# Fitting a nanobody to a ribosomal subunit interface protein

How does a binder grip a surface where acidic and basic side chains lie among nonpolar ones? Covering a charge costs it some of its surrounding water, so shape and chemistry must be matched together. That is the problem posed by this site, formed mainly of strands and a helix, on a ribosomal subunit interface protein from the Parcubacteria group.

Target sequence: MRIEIKGTELVVTPALKEYIEKKFQPISRFVKRNEEQEGEKVLFVEVAKTTKHHRKGPIFYAEATLRLAKNILRAESVSSDLKSAIDQLKGVFKREVLRYKEKTDTRKKR

Starting nanobody: QVQLVESGGGSVQAGGSLRLSCAASGTISRITRYGWFRQAPGKEREGVAALRKLTGFPYYADSVKGRFTVSLDNAKNTVYLQMNSLKPEDTALYYCAAEVRSDSSSYSYTVEIYWGQGTQVTVSA

In silico complex, binder last:
């Protein structure tokens, strides 16, 4: 599984890239079957900063998207702290991948 | 679950302007993104512009950047495409699309895509 990272209104430093990759790379084990059947998968991670709410300071947005042959899996997170947005995103996205894997494995057991 | 109705298409001369509208109805609270797509005769459908509902951040294809502007009126649940400096190559059937999350209470979901019927834009030389 390859990880592609985009920053919007914020710079993706090498340290931030490494942090995101370390957080999300373990999820690759849950999509091995899809990669065997459908080819290499790409996890798209976007991190963004907004200043629309000056009174409350910046809000950080993080998003993960995984395109499978028949489905698009997505998770989102917002926080006042970028690291927290990424950590929450990983937890939520891992849960979605595991739910998808369980549903797919149940279909094959039929 | 989501219905999209486009309007505002028509014929203009090159250099002219048009504004497309897309009114959304149904389970609009689950819409996460709006997109504008176009398809010219004999060509594949291509993405033109998109807007994230949560952040308001736009996306534009290189071919329209600087000429087209996407916007959302949340009160009317209507997304707009302002098209300026129109060229004959902009002639196409324009579609509104919405990405809809499968669960209104979740930050993790599968994505469903809903399409409008399309509105014709014709730009004469």
């Amino acid at each position: 599984m390859r990880i592609e990272i985009k920053g919007t209104e914020l710079v993706v430093t090498p340290a931030l890239k490494e942090y995101i990759e370390k957080k999300f790379q373990p999820i690759s084990r849950f999509v091995k079957r899809n990669e065997e059947q459908e080819g290499e998968k790409v996890l798209f991670v976007e991190v963004a900063k907004t200043t629309k709410h000056h009174r409350k300071g910046p809000i950080f947005y993080a998003e993960a998207t995984l395109r499978l042959a028949k489905n698009i899996l997505r998770a989102e997170s917002v926080s006042s702290d970028l690291k927290s947005a990424i950590d929450q995103l990983k937890g939520v996205f891992k849960r979605e991948v595991l739910r998808y894997k369980e549903k797919t494995d149940t279909r094959k057991k039929r | 679950q989501v219905q999209l109705v486009e309007s505002g298409g028509g014929s203009v001369q090159a250099g002219g302007s048009l504004r497309l509208s897309c009114a959304a109805s149904g389970t609009i609270s689950r819409i996460t993104r709006y997109g504008w797509f176009r398809q010219a005769p004999g060509k594949e459908r291509e993405g033109v512009a998109a807007l994230r509902k949560l952040t308001g951040f736009p996306y534009y294809a290189d071919s329209v950047k600087g000429r087209f502007t996407v916007s959302l009126d949340n009160a009317k649940n209507t997304v707009y495409l302002q098209m300026n400096s129109l060229k004959p190559e902009d002639t196409a059937l324009y579609y509104c699309a919405a990405e809809v999350r499968s669960d209104s209470s979740s930050y993790s979901y599968t994505v469903e895509i809903y399409w409008g019927q399309g509105t014709q834009v014709t730009v004469s030389a």

All structures and binding effects here come from computation, not experiment. Residues are numbered sequentially along each chain, without an antibody numbering scheme. Substitutions are always in the binder, whose binding loops are CDR1, CDR2 and CDR3. Each variant is built on the current lead, initially the starting nanobody.

## Variant 1

What do R33A, Y107L, S108V and V111S do together?

This variant is expected to be a much weaker binder. In the current lead, CDR1's R33 forms a salt bridge with target E63. In CDR3, Y107 and V111 pair backbone to backbone with target E76 and I72, while S108 rests against target A75, V92 and E96. The variant cannot be placed reliably, and no single substitution can be blamed.

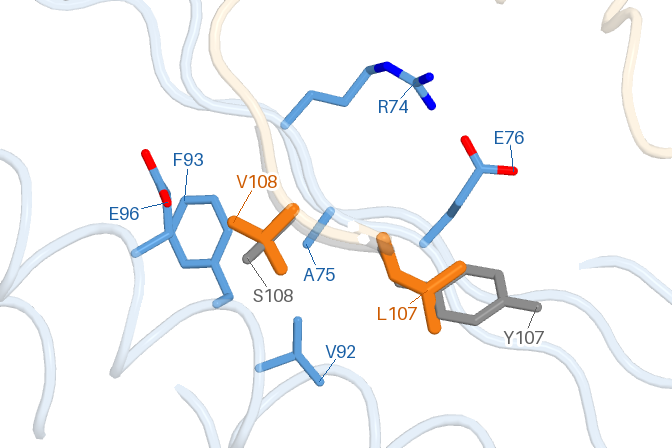
S108V and Y107L, with old side chains in gray, new ones in orange, and target residues including A75, E76 and V92 in blue. Each close-up shows one of several predicted models, with close polar atoms joined by dashes; the discussion ignores those that don't recur across predictions.

## Variant 2

Does L54S in CDR2 matter?

Predicted binding is about the same, and the substitution is not kept. Leucine only grazes target Y61, E76 and V78, so there is probably little to lose. Serine has no lasting contact, although binder I113 now meets target I72.

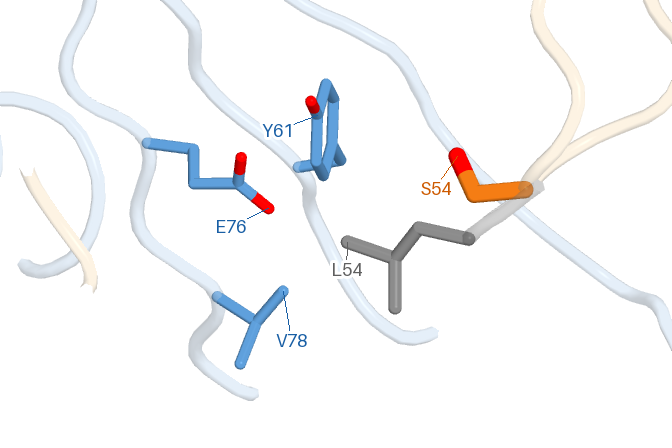
L54S beside target Y61, E76 and V78.

## Variant 3

How do R33F, R52S, E99D and S108T fare?

The calculation strongly disfavors them. Binder R33 pairs with target E63, CDR2's R52 with target E46 and E63, and CDR3's E99 with target R74. Removing the arginines plausibly leaves the target's acids without partners, but no dependable complex emerges to confirm this.

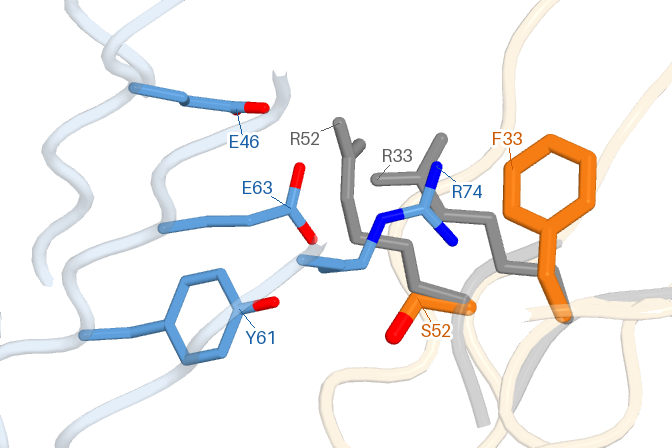
R33F and R52S, laid onto the earlier design's pose, with target E46, Y61, E63 and R74.

## Variant 4

What follows from Y109L in CDR3?

A weaker binder is expected. The tyrosine lies against target R74, pairs with its backbone and hydrogen-bonds to target E76. Leucine lacks both the ring and the hydroxyl, so losing side-chain contacts without replacement may be the cost. The variant's placement is uncertain.

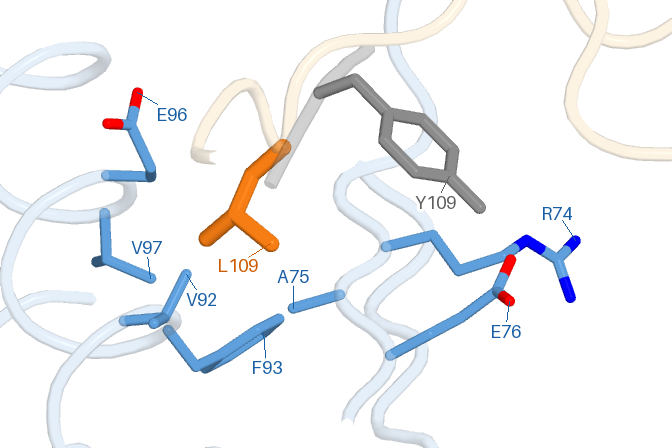
Y109L near target R74, A75 and E76.

## Variant 5

What happens with S108R?

It is disfavored by the calculation. This CDR3 serine sits between strand residue A75 and helix residues V92 and E96 of the target. Arginine could in principle pair with that glutamate, but may be too bulky here. No reliable structure is available to show it.

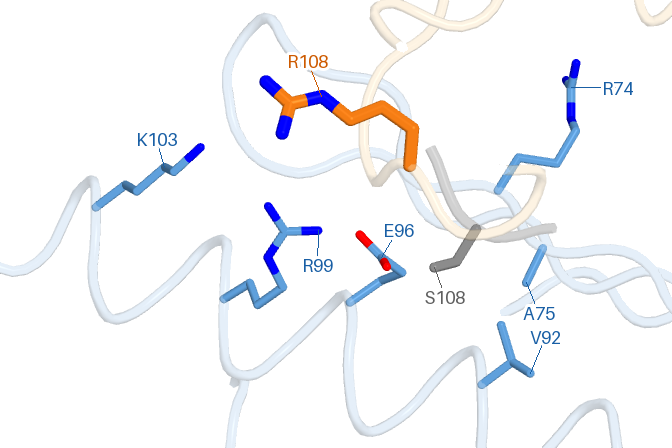
S108R among target A75, V92, E96 and R99.

## Variant 6

What is the effect of T32F with L54I?

The pair is expected to make a far weaker binder. CDR1's T32 only brushes target E76, and binder L54 is similarly peripheral, so the old contacts do not explain the drop. Crowding by phenylalanine is possible, but the variant has no trustworthy placement.

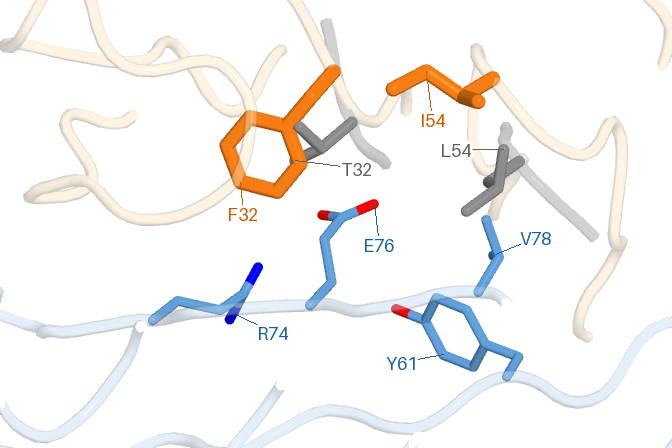
T32F and L54I with target Y61, R74, E76 and V78.

## Variant 7

Does G56F in CDR2 make a difference?

The calculation is roughly indifferent, and glycine stays. It lies just within reach of target K52, while phenylalanine finds no steady partner. An added ring presumably offers little without a surface to cover.

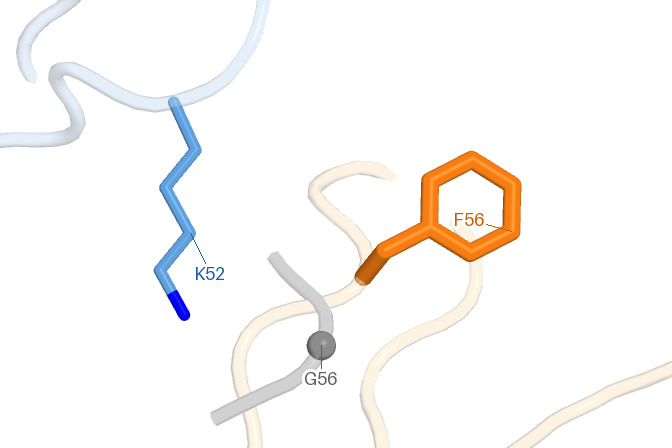
G56F near target K52.

## Variant 8

How does R33K combine with E99Q?

This combination is heavily disfavored by the calculation, and its binding geometry is unresolved. The original residues form salt bridges with target E63 and R74, respectively. Lysine retains a charge whereas glutamine does not, so poorer charge pairing is a reasonable inference.

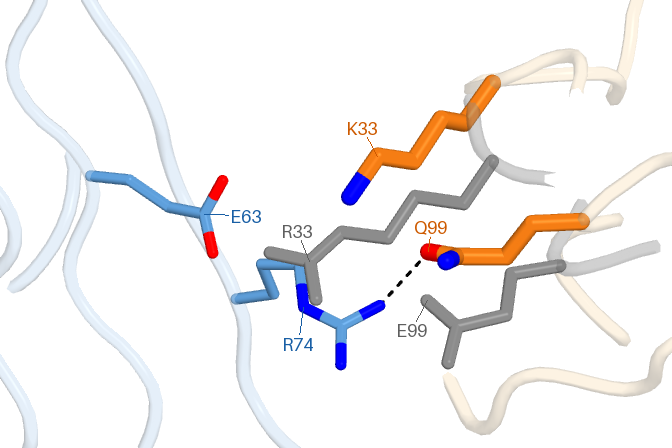
R33K and E99Q with target E63 and R74.

## Variant 9

What comes of T55V in CDR2?

It is expected to be a stronger binder and becomes the current lead. Both side chains lean on target Y61, but valine has a methyl in place of the hydroxyl, which probably suits the aromatic ring better. Elsewhere, binder L54 gains packing against target E76 as binder Y109 loses it.

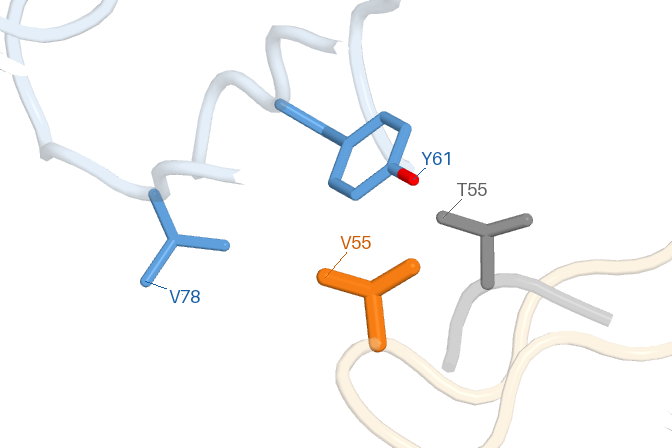
T55V beside target Y61 and V78.

## Variant 10

How does Y109R compare?

The calculation disfavors it. Arginine keeps the backbone pairing with target R74 and reaches target A75 and E96, but gives up tyrosine's hydrogen bond to target E76. Binder Y107 also loses its backbone bond to target E76, and binder V111 its packing against target R74. The new contacts seem to come at the expense of the strand pairing.

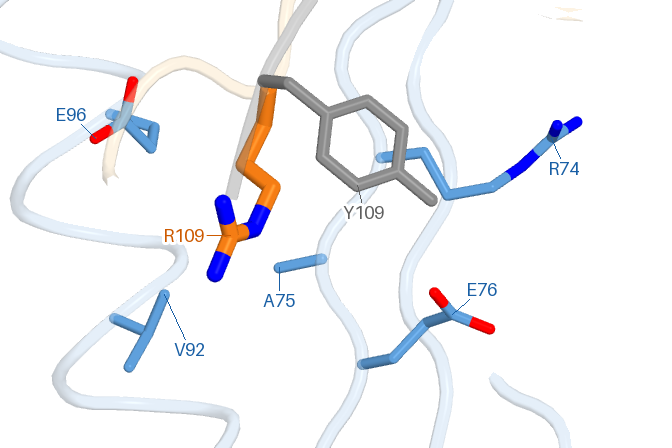
Y109R with target R74, A75, E76 and E96.

## Variant 11

What about R52N, D103G, S104A and S108T?

A much weaker binder is expected, with no well-defined complex. The substitutions remove the charge that binder R52 offers target E46 and E63. In CDR3, they also remove the groups through which D103 pairs with target R99 and S104 hydrogen-bonds to target E96 and R99. Any of these losses, or the added bulk at binder position 108, could contribute.

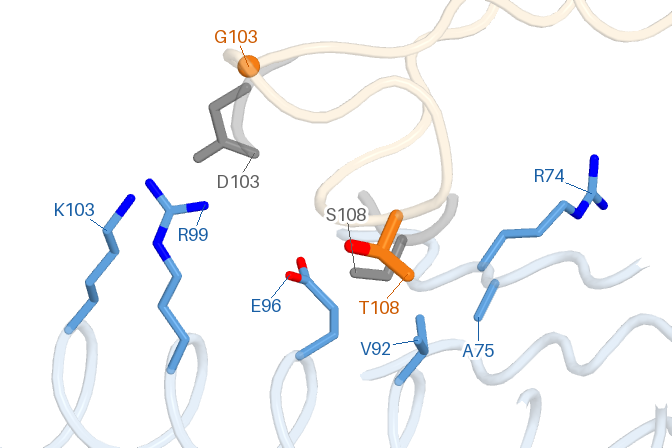
S108T and D103G near target A75, V92, E96 and R99.

## Variant 12

Where do F57L and S106Y take the design?

The calculation favors this variant, so both join T55V in the current lead. CDR2's F57 contacts target A48, T50 and Y61, of which leucine retains only Y61. In CDR3, S106 skims target E76 and tyrosine has no stable contact. Binder S108 gains a hydrogen bond to the backbone of target V92, which may help, but the substituted residues' own contacts do not explain the gain.

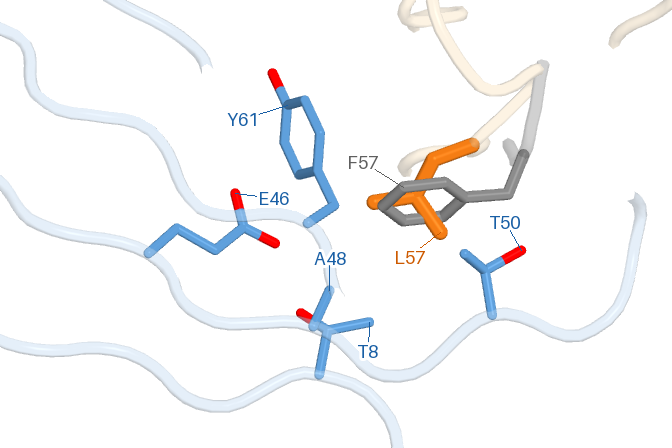
F57L with target T8, A48, T50 and Y61.

## Variant 13

What results from R52E with V111T?

The result is expected to be a far weaker binder. Binder R52 pairs with target E46 and E63, which would probably repel a glutamate. Threonine meanwhile adds a hydroxyl where binder V111 touches target I72 and R74. The new contacts cannot be assigned with confidence.

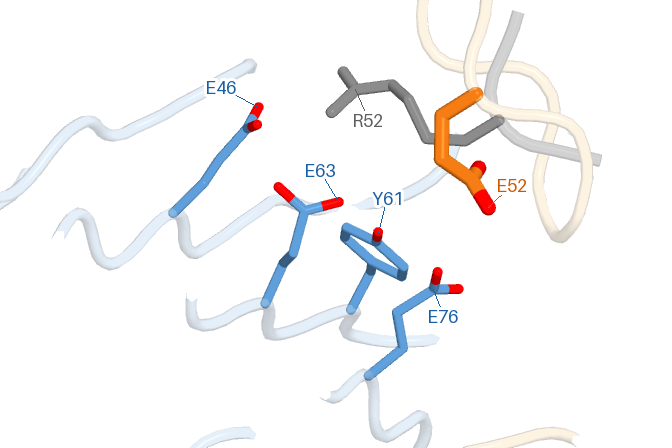
R52E near target E46, Y61 and E63.

## Variant 14

What does R33K do alone?

It is disfavored by the calculation. Lysine preserves the salt bridge to target E63 and, like arginine, sits near target R74. Elsewhere, binder S108 loses its hydrogen bond to target V92, while binder Y59 meets target K6 and binder D103 is no longer close to target E96. The contacts give no clear cause, but charge alone appears insufficient here.

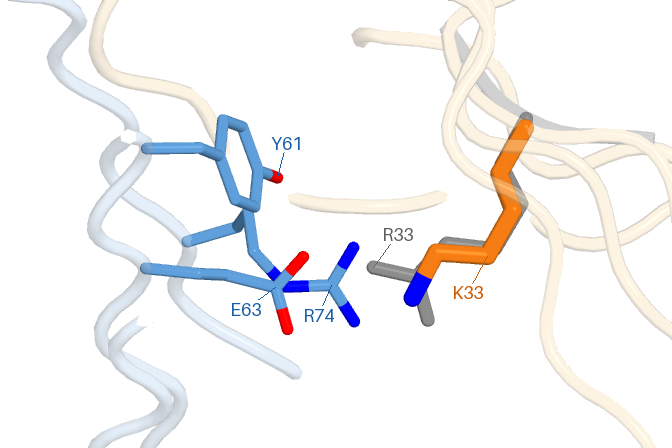
R33K with target Y61, E63 and R74.

## Variant 15

How do T32S, R101Y, Y107T and Y109G work out?

Together they are expected to make a stronger binder, and all enter the current lead. Binder positions 32 and 101 previously lack steady contacts. Now S32 hydrogen-bonds to target R74 and E76, while CDR3's Y101 lies against target R74 and hydrogen-bonds to target E76. Binder T107 and G109 retain the backbone pairing.

Binder Y101 thus appears to inherit the side-chain role of Y109, although no substitution is tested in isolation. CDR2 also shifts: R52 loses its bridge to target E63 and nears target K6, L54 moves from target E76 to Y61, and L57 from target Y61 to T8.

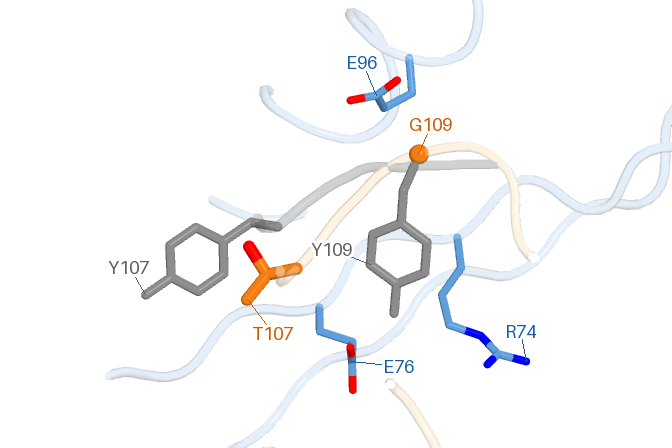
Y109G and Y107T with target R74, E76 and E96.

## Variant 16

Does I28T in CDR1 alter anything?

Expected binding is essentially unchanged, and the current lead stands. Neither residue holds a contact with the target, which probably explains why the added polarity matters little.

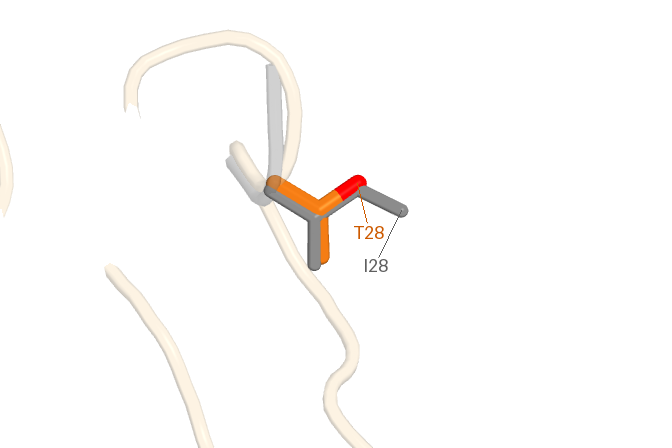
I28T, with no target residue close enough to draw.

## Variant 17

What do S32R, R52K, Y101E and V111L bring?

The calculation disfavors them by a wide margin. Binder R32 lacks serine's hydrogen bonds to target R74 and E76, and binder E101 trades tyrosine's contacts for a place near the like-charged target E96. Binder T107 also loses its backbone bond to target E76. These losses apparently outweigh the salt bridges from binder K52 to target E46 and E63. Binder L111 keeps its backbone bond but shifts its packing from target I72 to R74.

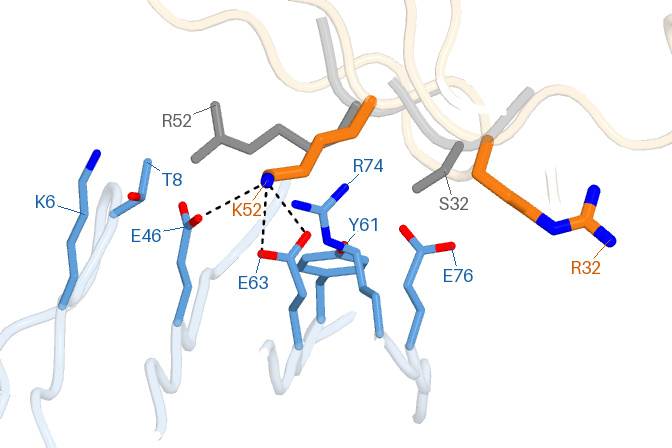
R52K and S32R with target E46, E63, R74 and E76.

## Variant 18

How does the design respond to S102R in CDR3?

The calculation has no real preference, and serine is retained. Serine makes no steady contact and arginine merely brushes target N71, so the new charge seems to find no partner.

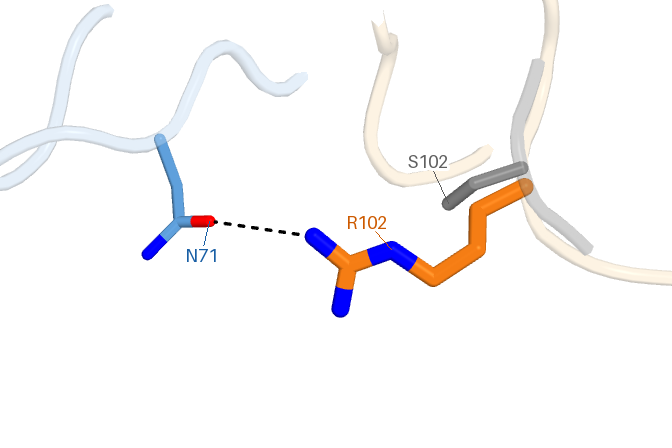
S102R near target N71.

## Variant 19

What does L57R in CDR2 change?

This variant is expected to be a weaker binder and is not kept. Arginine maintains leucine's contact with target T8 and also touches target E9, without forming a salt bridge. Partly covering an unpaired charge may be costly, though the contacts do not settle the matter.

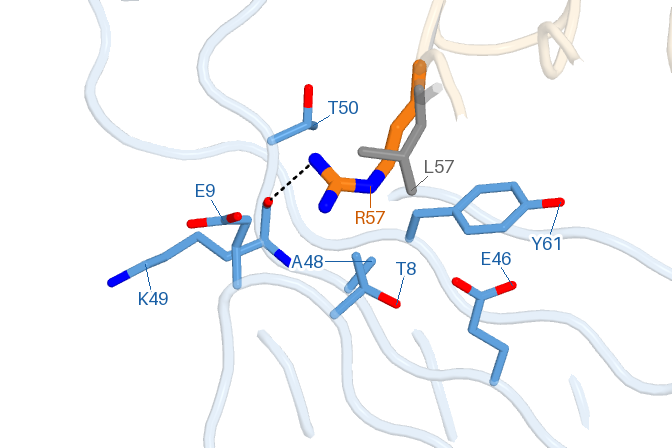
L57R among target T8, E9, A48 and Y61.

## The resulting design

The best design carries T32S, T55V, F57L, R101Y, S106Y, Y107T and Y109G. It is expected to be a far stronger binder than the starting nanobody, and its interface is predicted with confidence.

Final sequence: QVQLVESGGGSVQAGGSLRLSCAASGTISRISRYGWFRQAPGKEREGVAALRKLVGLPYYADSVKGRFTVSLDNAKNTVYLQMNSLKPEDTALYYCAAEVYSDSSYTSGTVEIYWGQGTQVTVSA

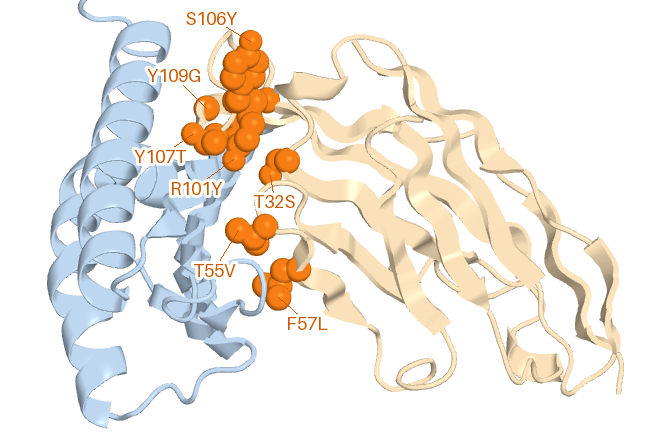
The whole final complex, with the target in pale blue, the binder in pale orange and side chains that differ from the start as orange spheres.

## What does this target want from a binder?

The predictions favor a CDR3 that runs alongside the target's strand, with binder positions 107, 109 and 111 bonded to the backbone of target E76, R74 and I72. They also favor a tyrosine that covers target R74 and hydrogen-bonds to target E76. Binder position 109 can supply it, but the preferred combination has tyrosine at 101, glycine at 109, threonine at 107 and a hydrogen-bonding serine at 32.

Around this strand, the favored designs match charges: binder R33 with target E63, binder R52 with target E46, binder E99 with target R74, and binder D103 with target R99. They keep a small serine at binder position 108, against the target's helix. In CDR2, nonpolar L54, V55 and L57 cover target Y61, V78, T50 and T8, and the valine is the only gain shown by a substitution on its own.

The predictions argue against lysine at binder position 33, arginine at 57 or 108, and leucine or arginine in place of Y109. Every combination that removes or reverses one of the paired charges is strongly disfavored, although each includes other substitutions. Changes at the fringe, at binder positions 28, 56 and 102, bring no predicted benefit.